# Nanobody design against the phage-like element PBSX protein XkdP

The surface that this nanobody covers on XkdP, a protein of the phage-like element PBSX, is made mostly of loops, with a few strand residues among them. It includes a stretch with neighboring prolines, a cluster of aromatic rings, methionines at the start of the chain and a loop bearing aspartates.

Target sequence: MEMWLRQAEDRFRFPVIPPSISINGKSTINSSNILKVGEIATFGGVALKSINISSFFPNKEYSFCNYKGFPSPYDCVNKIQRWMNEGLILRFTVTETNINMEVIIEGFSYEERDGTRDVYFSLDLREYKRLQILRANPKK

Starting nanobody: QLQLVESGGGLVQAGGSMRLSCAASRNVIDLLTGWHRQAPGKQRELVAKILSYGPYYADSVKGRFTISRDNTKNTVYLQMNSLKVEDTAVYYCAALSVEDRKEYWGQGTQVTVSS

Residues are numbered sequentially along each chain, without an antibody numbering scheme. Of the nanobody's binding loops, CDR1 lies beside target P18 and P19, CDR2 follows target I17 through I21 and reaches M1, and CDR3 covers target F56, Y62, F64 and Y120. All structures and binding outcomes here come from a computer model's assessment of predicted complexes, not from measurement. Each mutant is compared with the parent sequence, meaning the best design up to that point.

Mutant 1. Y53→V, in CDR2, is expected to hurt binding greatly. The tyrosine nestles among target M1, M3, S20, I21 and V94 and hydrogen-bonds to the backbone of target P18. With valine the complex cannot be modelled reliably, perhaps because so short a side chain leaves this largely nonpolar site unfilled.

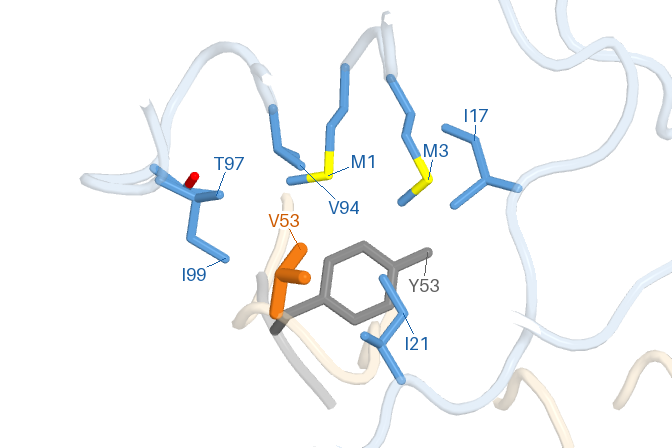
Y53→V, with the old side chain in gray, the new one in orange and target residues, including M1, M3, I21 and V94, in blue. These views use one predicted model apiece and draw its polar contacts as dashes; the description keeps to bonds found in a majority of the models.

Mutant 2. I29→D, in CDR1, is computed to be strongly favorable. Isoleucine and aspartate alike only graze target P19, so the contacts do not explain the gain. D29 becomes part of the parent sequence.

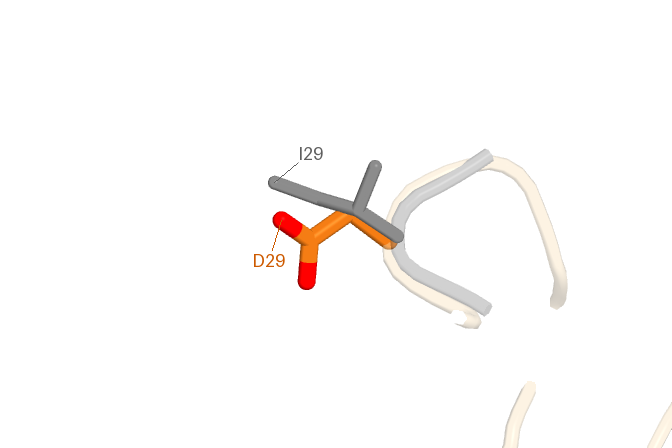
I29→D, with no target residue near enough to be drawn.

Mutant 3. L31→I, also in CDR1, is computed to be very unfavorable. Either side chain makes only marginal contact with target P19. Moving the branch closer to the backbone might disturb the loop, but the contacts reveal no cause, and L31 stays.

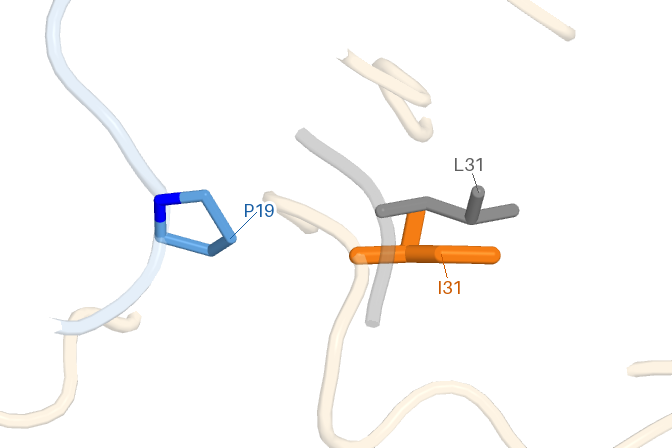
L31→I beside target P19.

Mutant 4. The CDR2 change S52→T is expected to hurt a great deal. Threonine keeps serine's hydrogen bonding to the backbone of target P19 and its contact with target S20, while binder L96 loses touch with target Y62. The extra methyl group may be hard to accommodate where the two backbones run so close.

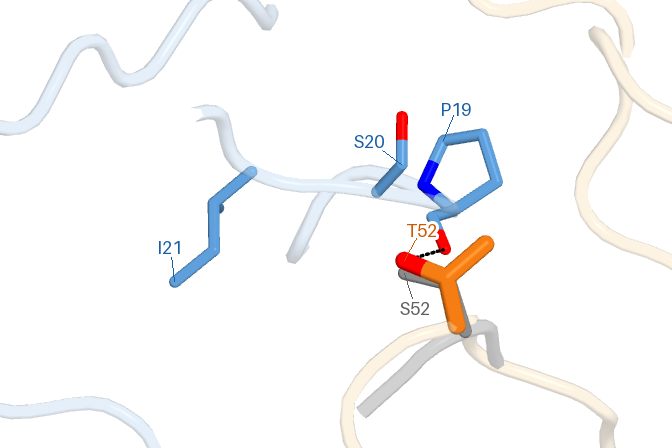
S52→T with target P19, S20 and I21.

Mutant 5. Y53→T is computed to be highly unfavorable. In the parent sequence, this CDR2 ring lies against target M1, M3, I17, I21 and V94, whereas the mutant has no dependable predicted placement. Threonine retains a hydroxyl, but that apparently cannot replace the reach and broad face of tyrosine.

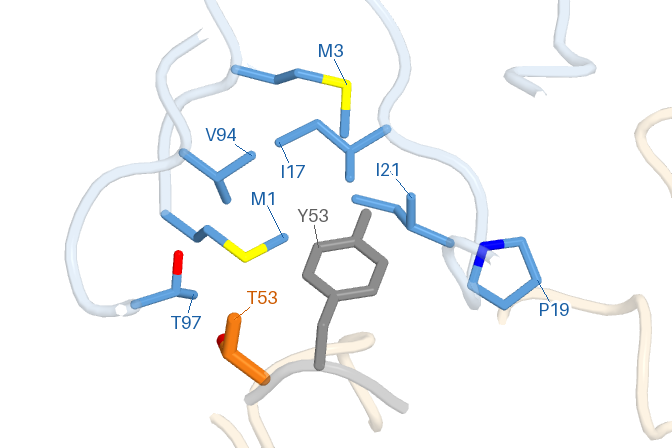
Y53→T among target residues including M1, M3, I17, I21 and V94.

Mutant 6. G54→Y, next along CDR2, is expected to hurt severely. Glycine just brushes target M1, while tyrosine reaches target T97 and I99 and the nanobody shifts. Binder L51 gains contacts, but binder L32 parts from target F64, and framework H36 loses its packing and hydrogen bond with target S63. The new contacts seem a poor trade for the original seating.

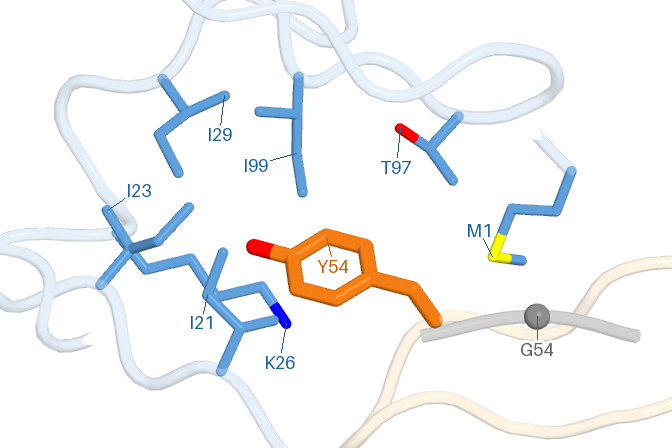
G54→Y with target residues including M1, I21, T97 and I99.

Mutant 7. In CDR3, V98→F is computed to be strongly unfavorable. Valine rests against target P19 and F56. Phenylalanine touches target P18, P19 and S55 and makes a backbone hydrogen bond to target Y120, but it leaves F56, and the backbone of binder E99 loses its hydrogen bond to target R113. The larger ring probably pushes the loop out of its fit.

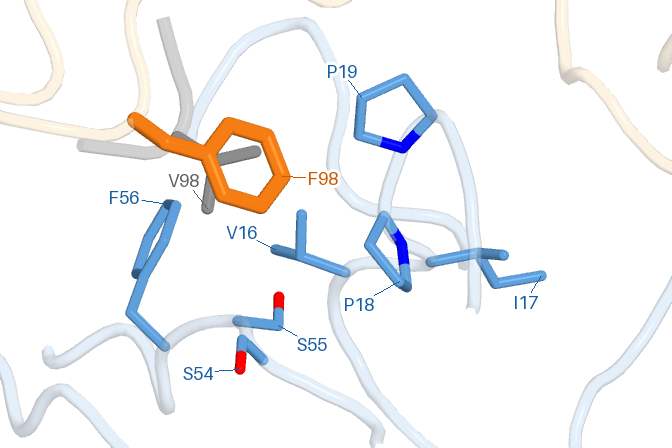
V98→F near target residues including P18, P19, S55 and F56.

Mutant 8. D100→T is expected to help. This CDR3 residue hardly meets target Y120 before or after, so direct contacts give no explanation. One possibility is that shedding a negative charge suits a loop that approaches target D114 and D118. T100 joins D29 in the parent sequence.

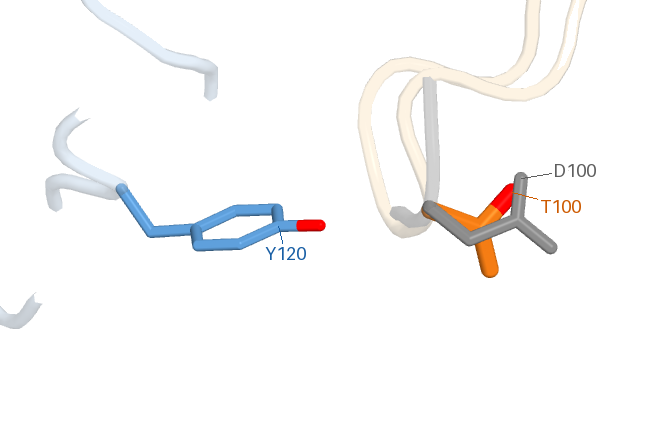
D100→T beside target Y120.

Mutant 9. Y56→D, in CDR2, is computed to be favorable. Tyrosine leans on target M1, and aspartate keeps that contact while adding a hydrogen bond to the M1 backbone. That bond plausibly outweighs the cost of placing a negative charge near target E96. D56 is carried forward with D29 and T100.

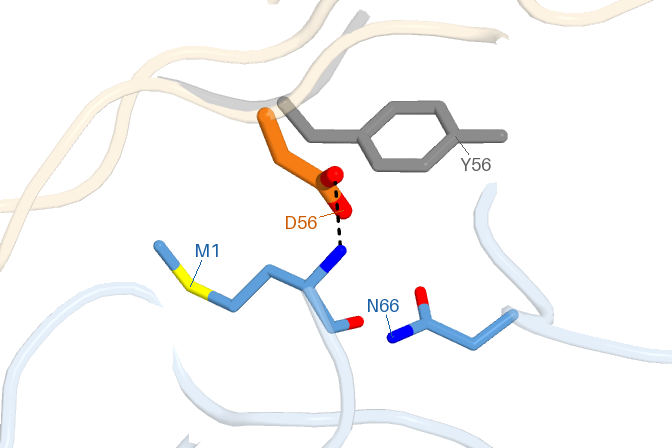
Y56→D with target M1 and N66.

Mutant 10. L96→F, in CDR3, is expected to make little difference. Phenylalanine meets the same target rings as leucine, F56, Y62 and F64, although binder E103 loses contact with target Y62. The cluster seems to accept a larger nonpolar group without rewarding it, and the parent sequence keeps leucine.

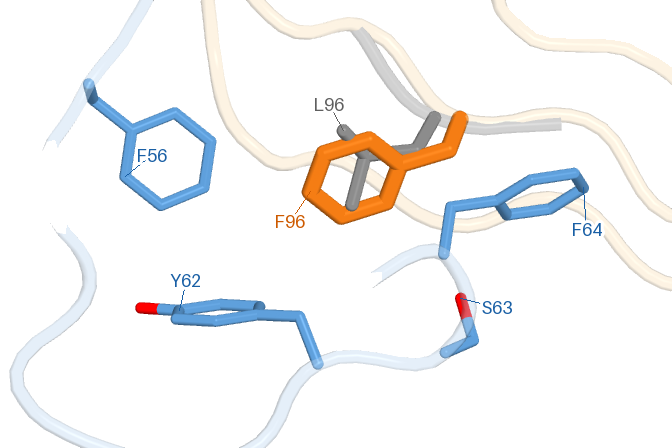
L96→F with target F56, Y62, S63 and F64.

Mutant 11. Y53→R is expected to hurt. Arginine touches target I99 in place of tyrosine's nonpolar partners, and the hydrogen bond to target P18 disappears. Elsewhere in CDR2, S52 gains a hydrogen bond to the backbone of target I21, and K49 loses contact with target I17. A flexible, charged side chain appears ill suited to the site the ring fills.

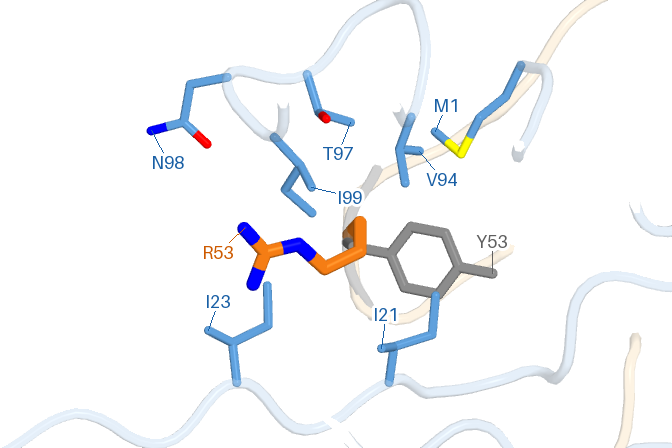
Y53→R with target residues including M1, I21, V94 and I99.

Mutant 12. L96→D is computed to be very unfavorable. Leucine sits against target F56, Y62 and F64, and with aspartate no trustworthy arrangement of the complex emerges. A likely reason is the cost of stripping water from a charged group to set it among aromatic rings.

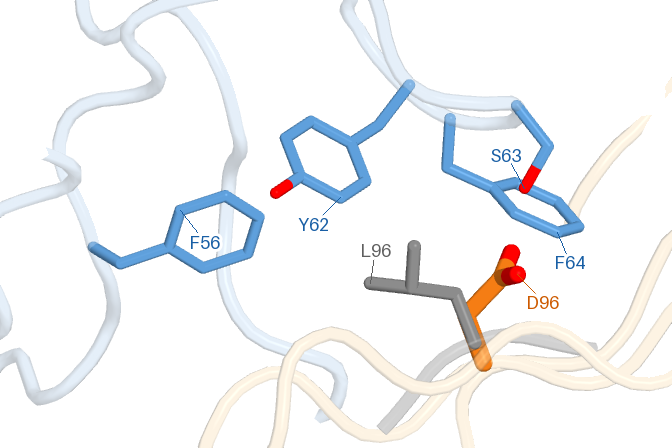
L96→D, laid onto the parent sequence's pose, with target F56, Y62, S63 and F64.

Mutant 13. D29→I, which restores the starting CDR1 residue, is computed to be roughly neutral. Contact with target P19 remains faint, and D29 is retained. The large gain in mutant 2 would suggest a loss here. The parent sequence has since acquired T100 and D56, so context may matter, but the contacts leave the discrepancy unexplained.

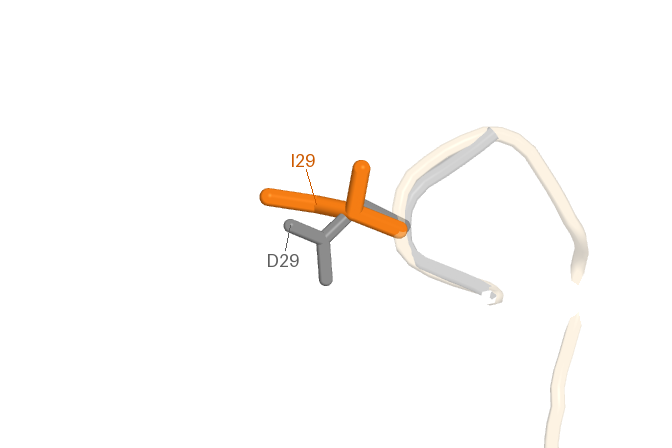
D29→I, with no target residue within drawing distance.

Mutant 14. S52→G is expected neither to help nor to hurt, and serine stays in CDR2. Glycine gives up contact with target S20 but preserves the backbone-to-backbone hydrogen bond with target P19. Together with the threonine result, this suggests that the position works through its main chain and has little room for bulk.

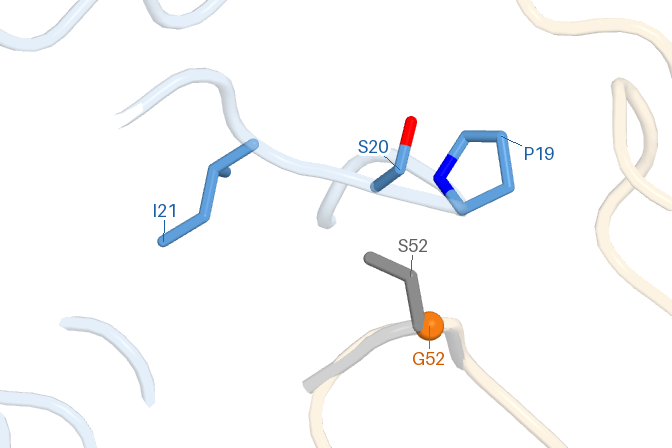
S52→G alongside target P19, S20 and I21.

Mutant 15. L96→M leaves computed binding about the same and is not adopted. Methionine maintains the contacts with target F56, Y62 and F64, while binder E103 again separates from target Y62. Nonpolar character seems to matter more here than exact shape.

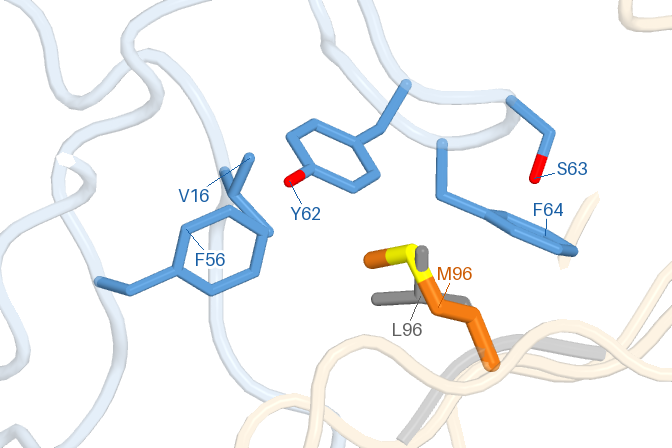
L96→M with target V16, F56, Y62, S63 and F64.

Mutant 16. E103→Q, in CDR3, is expected to have no appreciable effect. Like glutamate, glutamine lies against target Y62 and hydrogen-bonds to the side chain and backbone of target S63. The charge therefore looks dispensable when those bonds survive. The parent sequence keeps E103.

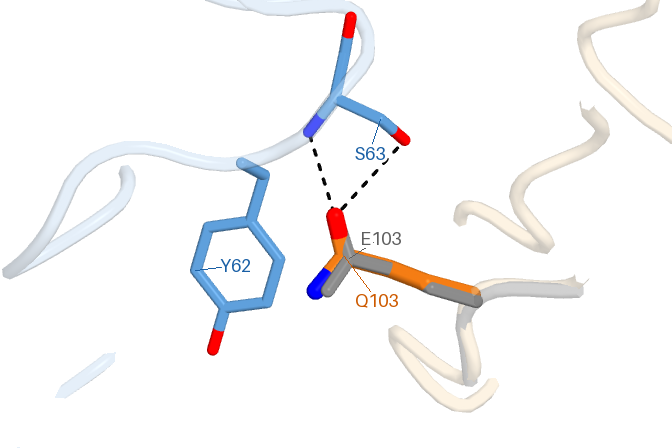
E103→Q beside target Y62 and S63.

Mutant 17. L51→I, in CDR2, is computed to be unfavorable. Leucine contacts target I17 and P19, whereas isoleucine contacts target M1 and I17. Binder S52 gains hydrogen bonding to the backbone of target P18, but binder Y53 loses its own, and binder K49 and Y53 both leave target I17. The altered branching seems to unsettle the neighboring residues.

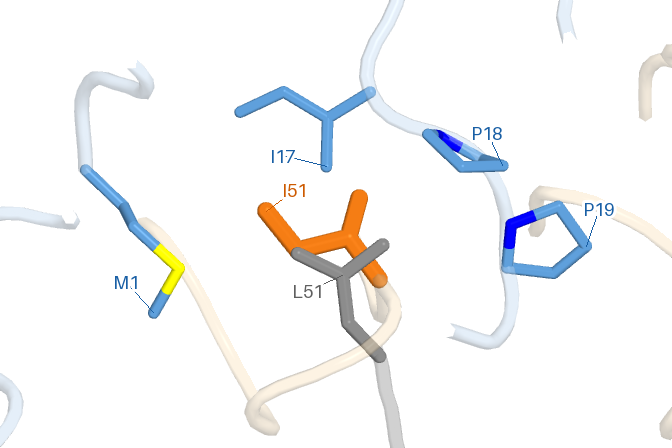
L51→I with target M1, I17, P18 and P19.

Mutant 18. D29→N is computed to be about neutral, so aspartate remains. Asparagine has the same glancing contact with target P19, which suggests that this parent sequence does not depend on a negative charge at this CDR1 position.

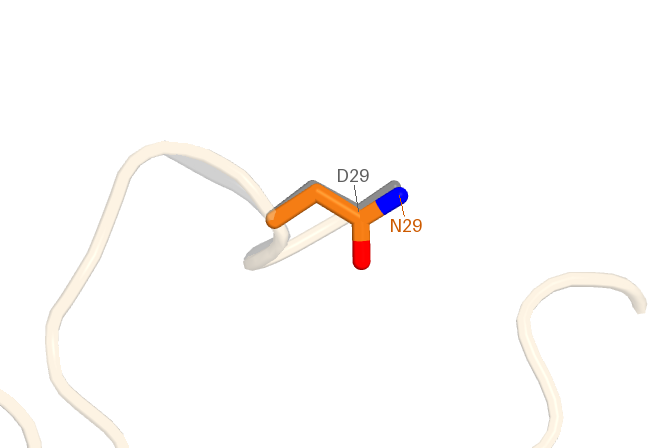
D29→N, with no target residue close enough to appear.

The best design overall is mutant 9, which carries I29→D, D100→T and Y56→D. It is predicted to bind far better than the starting nanobody, and its interface is modelled with confidence.

Final nanobody: QLQLVESGGGLVQAGGSMRLSCAASRNVDDLLTGWHRQAPGKQRELVAKILSYGPDYADSVKGRFTISRDNTKNTVYLQMNSLKVEDTAVYYCAALSVETRKEYWGQGTQVTVSS

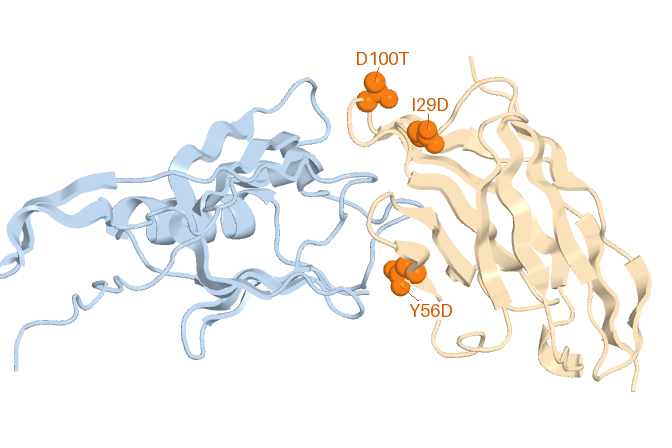
The whole final complex, with the target in pale blue, the binder in pale orange and the side chains that differ from the start as orange spheres.

The predictions favor a binder that fills the target's nonpolar sites. At binder position 53 they prefer tyrosine, which spans the patch around target M1, M3, I17, I21 and V94 and bonds to the backbone of target P18. At binder position 96 they accept leucine, methionine or phenylalanine against target F56, Y62 and F64. Nearby in the binder, leucine is preferred to isoleucine at 31 and 51, valine to phenylalanine at 98, and serine or glycine to threonine at 52.

Around those sites, the predictions favor polar partners: aspartate at binder position 56 for the backbone of target M1, and glutamate or glutamine at 103 for target S63. Binder T100 is also favored despite scant contact, while the benefit of binder D29 is not consistent across backgrounds. The modelled interface includes salt bridges from binder R101 to target D114 and D118 and from binder K62 to target E96, though no mutant tests them. In the binder, the predictions argue against short or charged replacements at 53, a negative charge at 96, large rings at 54 and 98, and side chains that branch next to the backbone at 31, 51 and 52.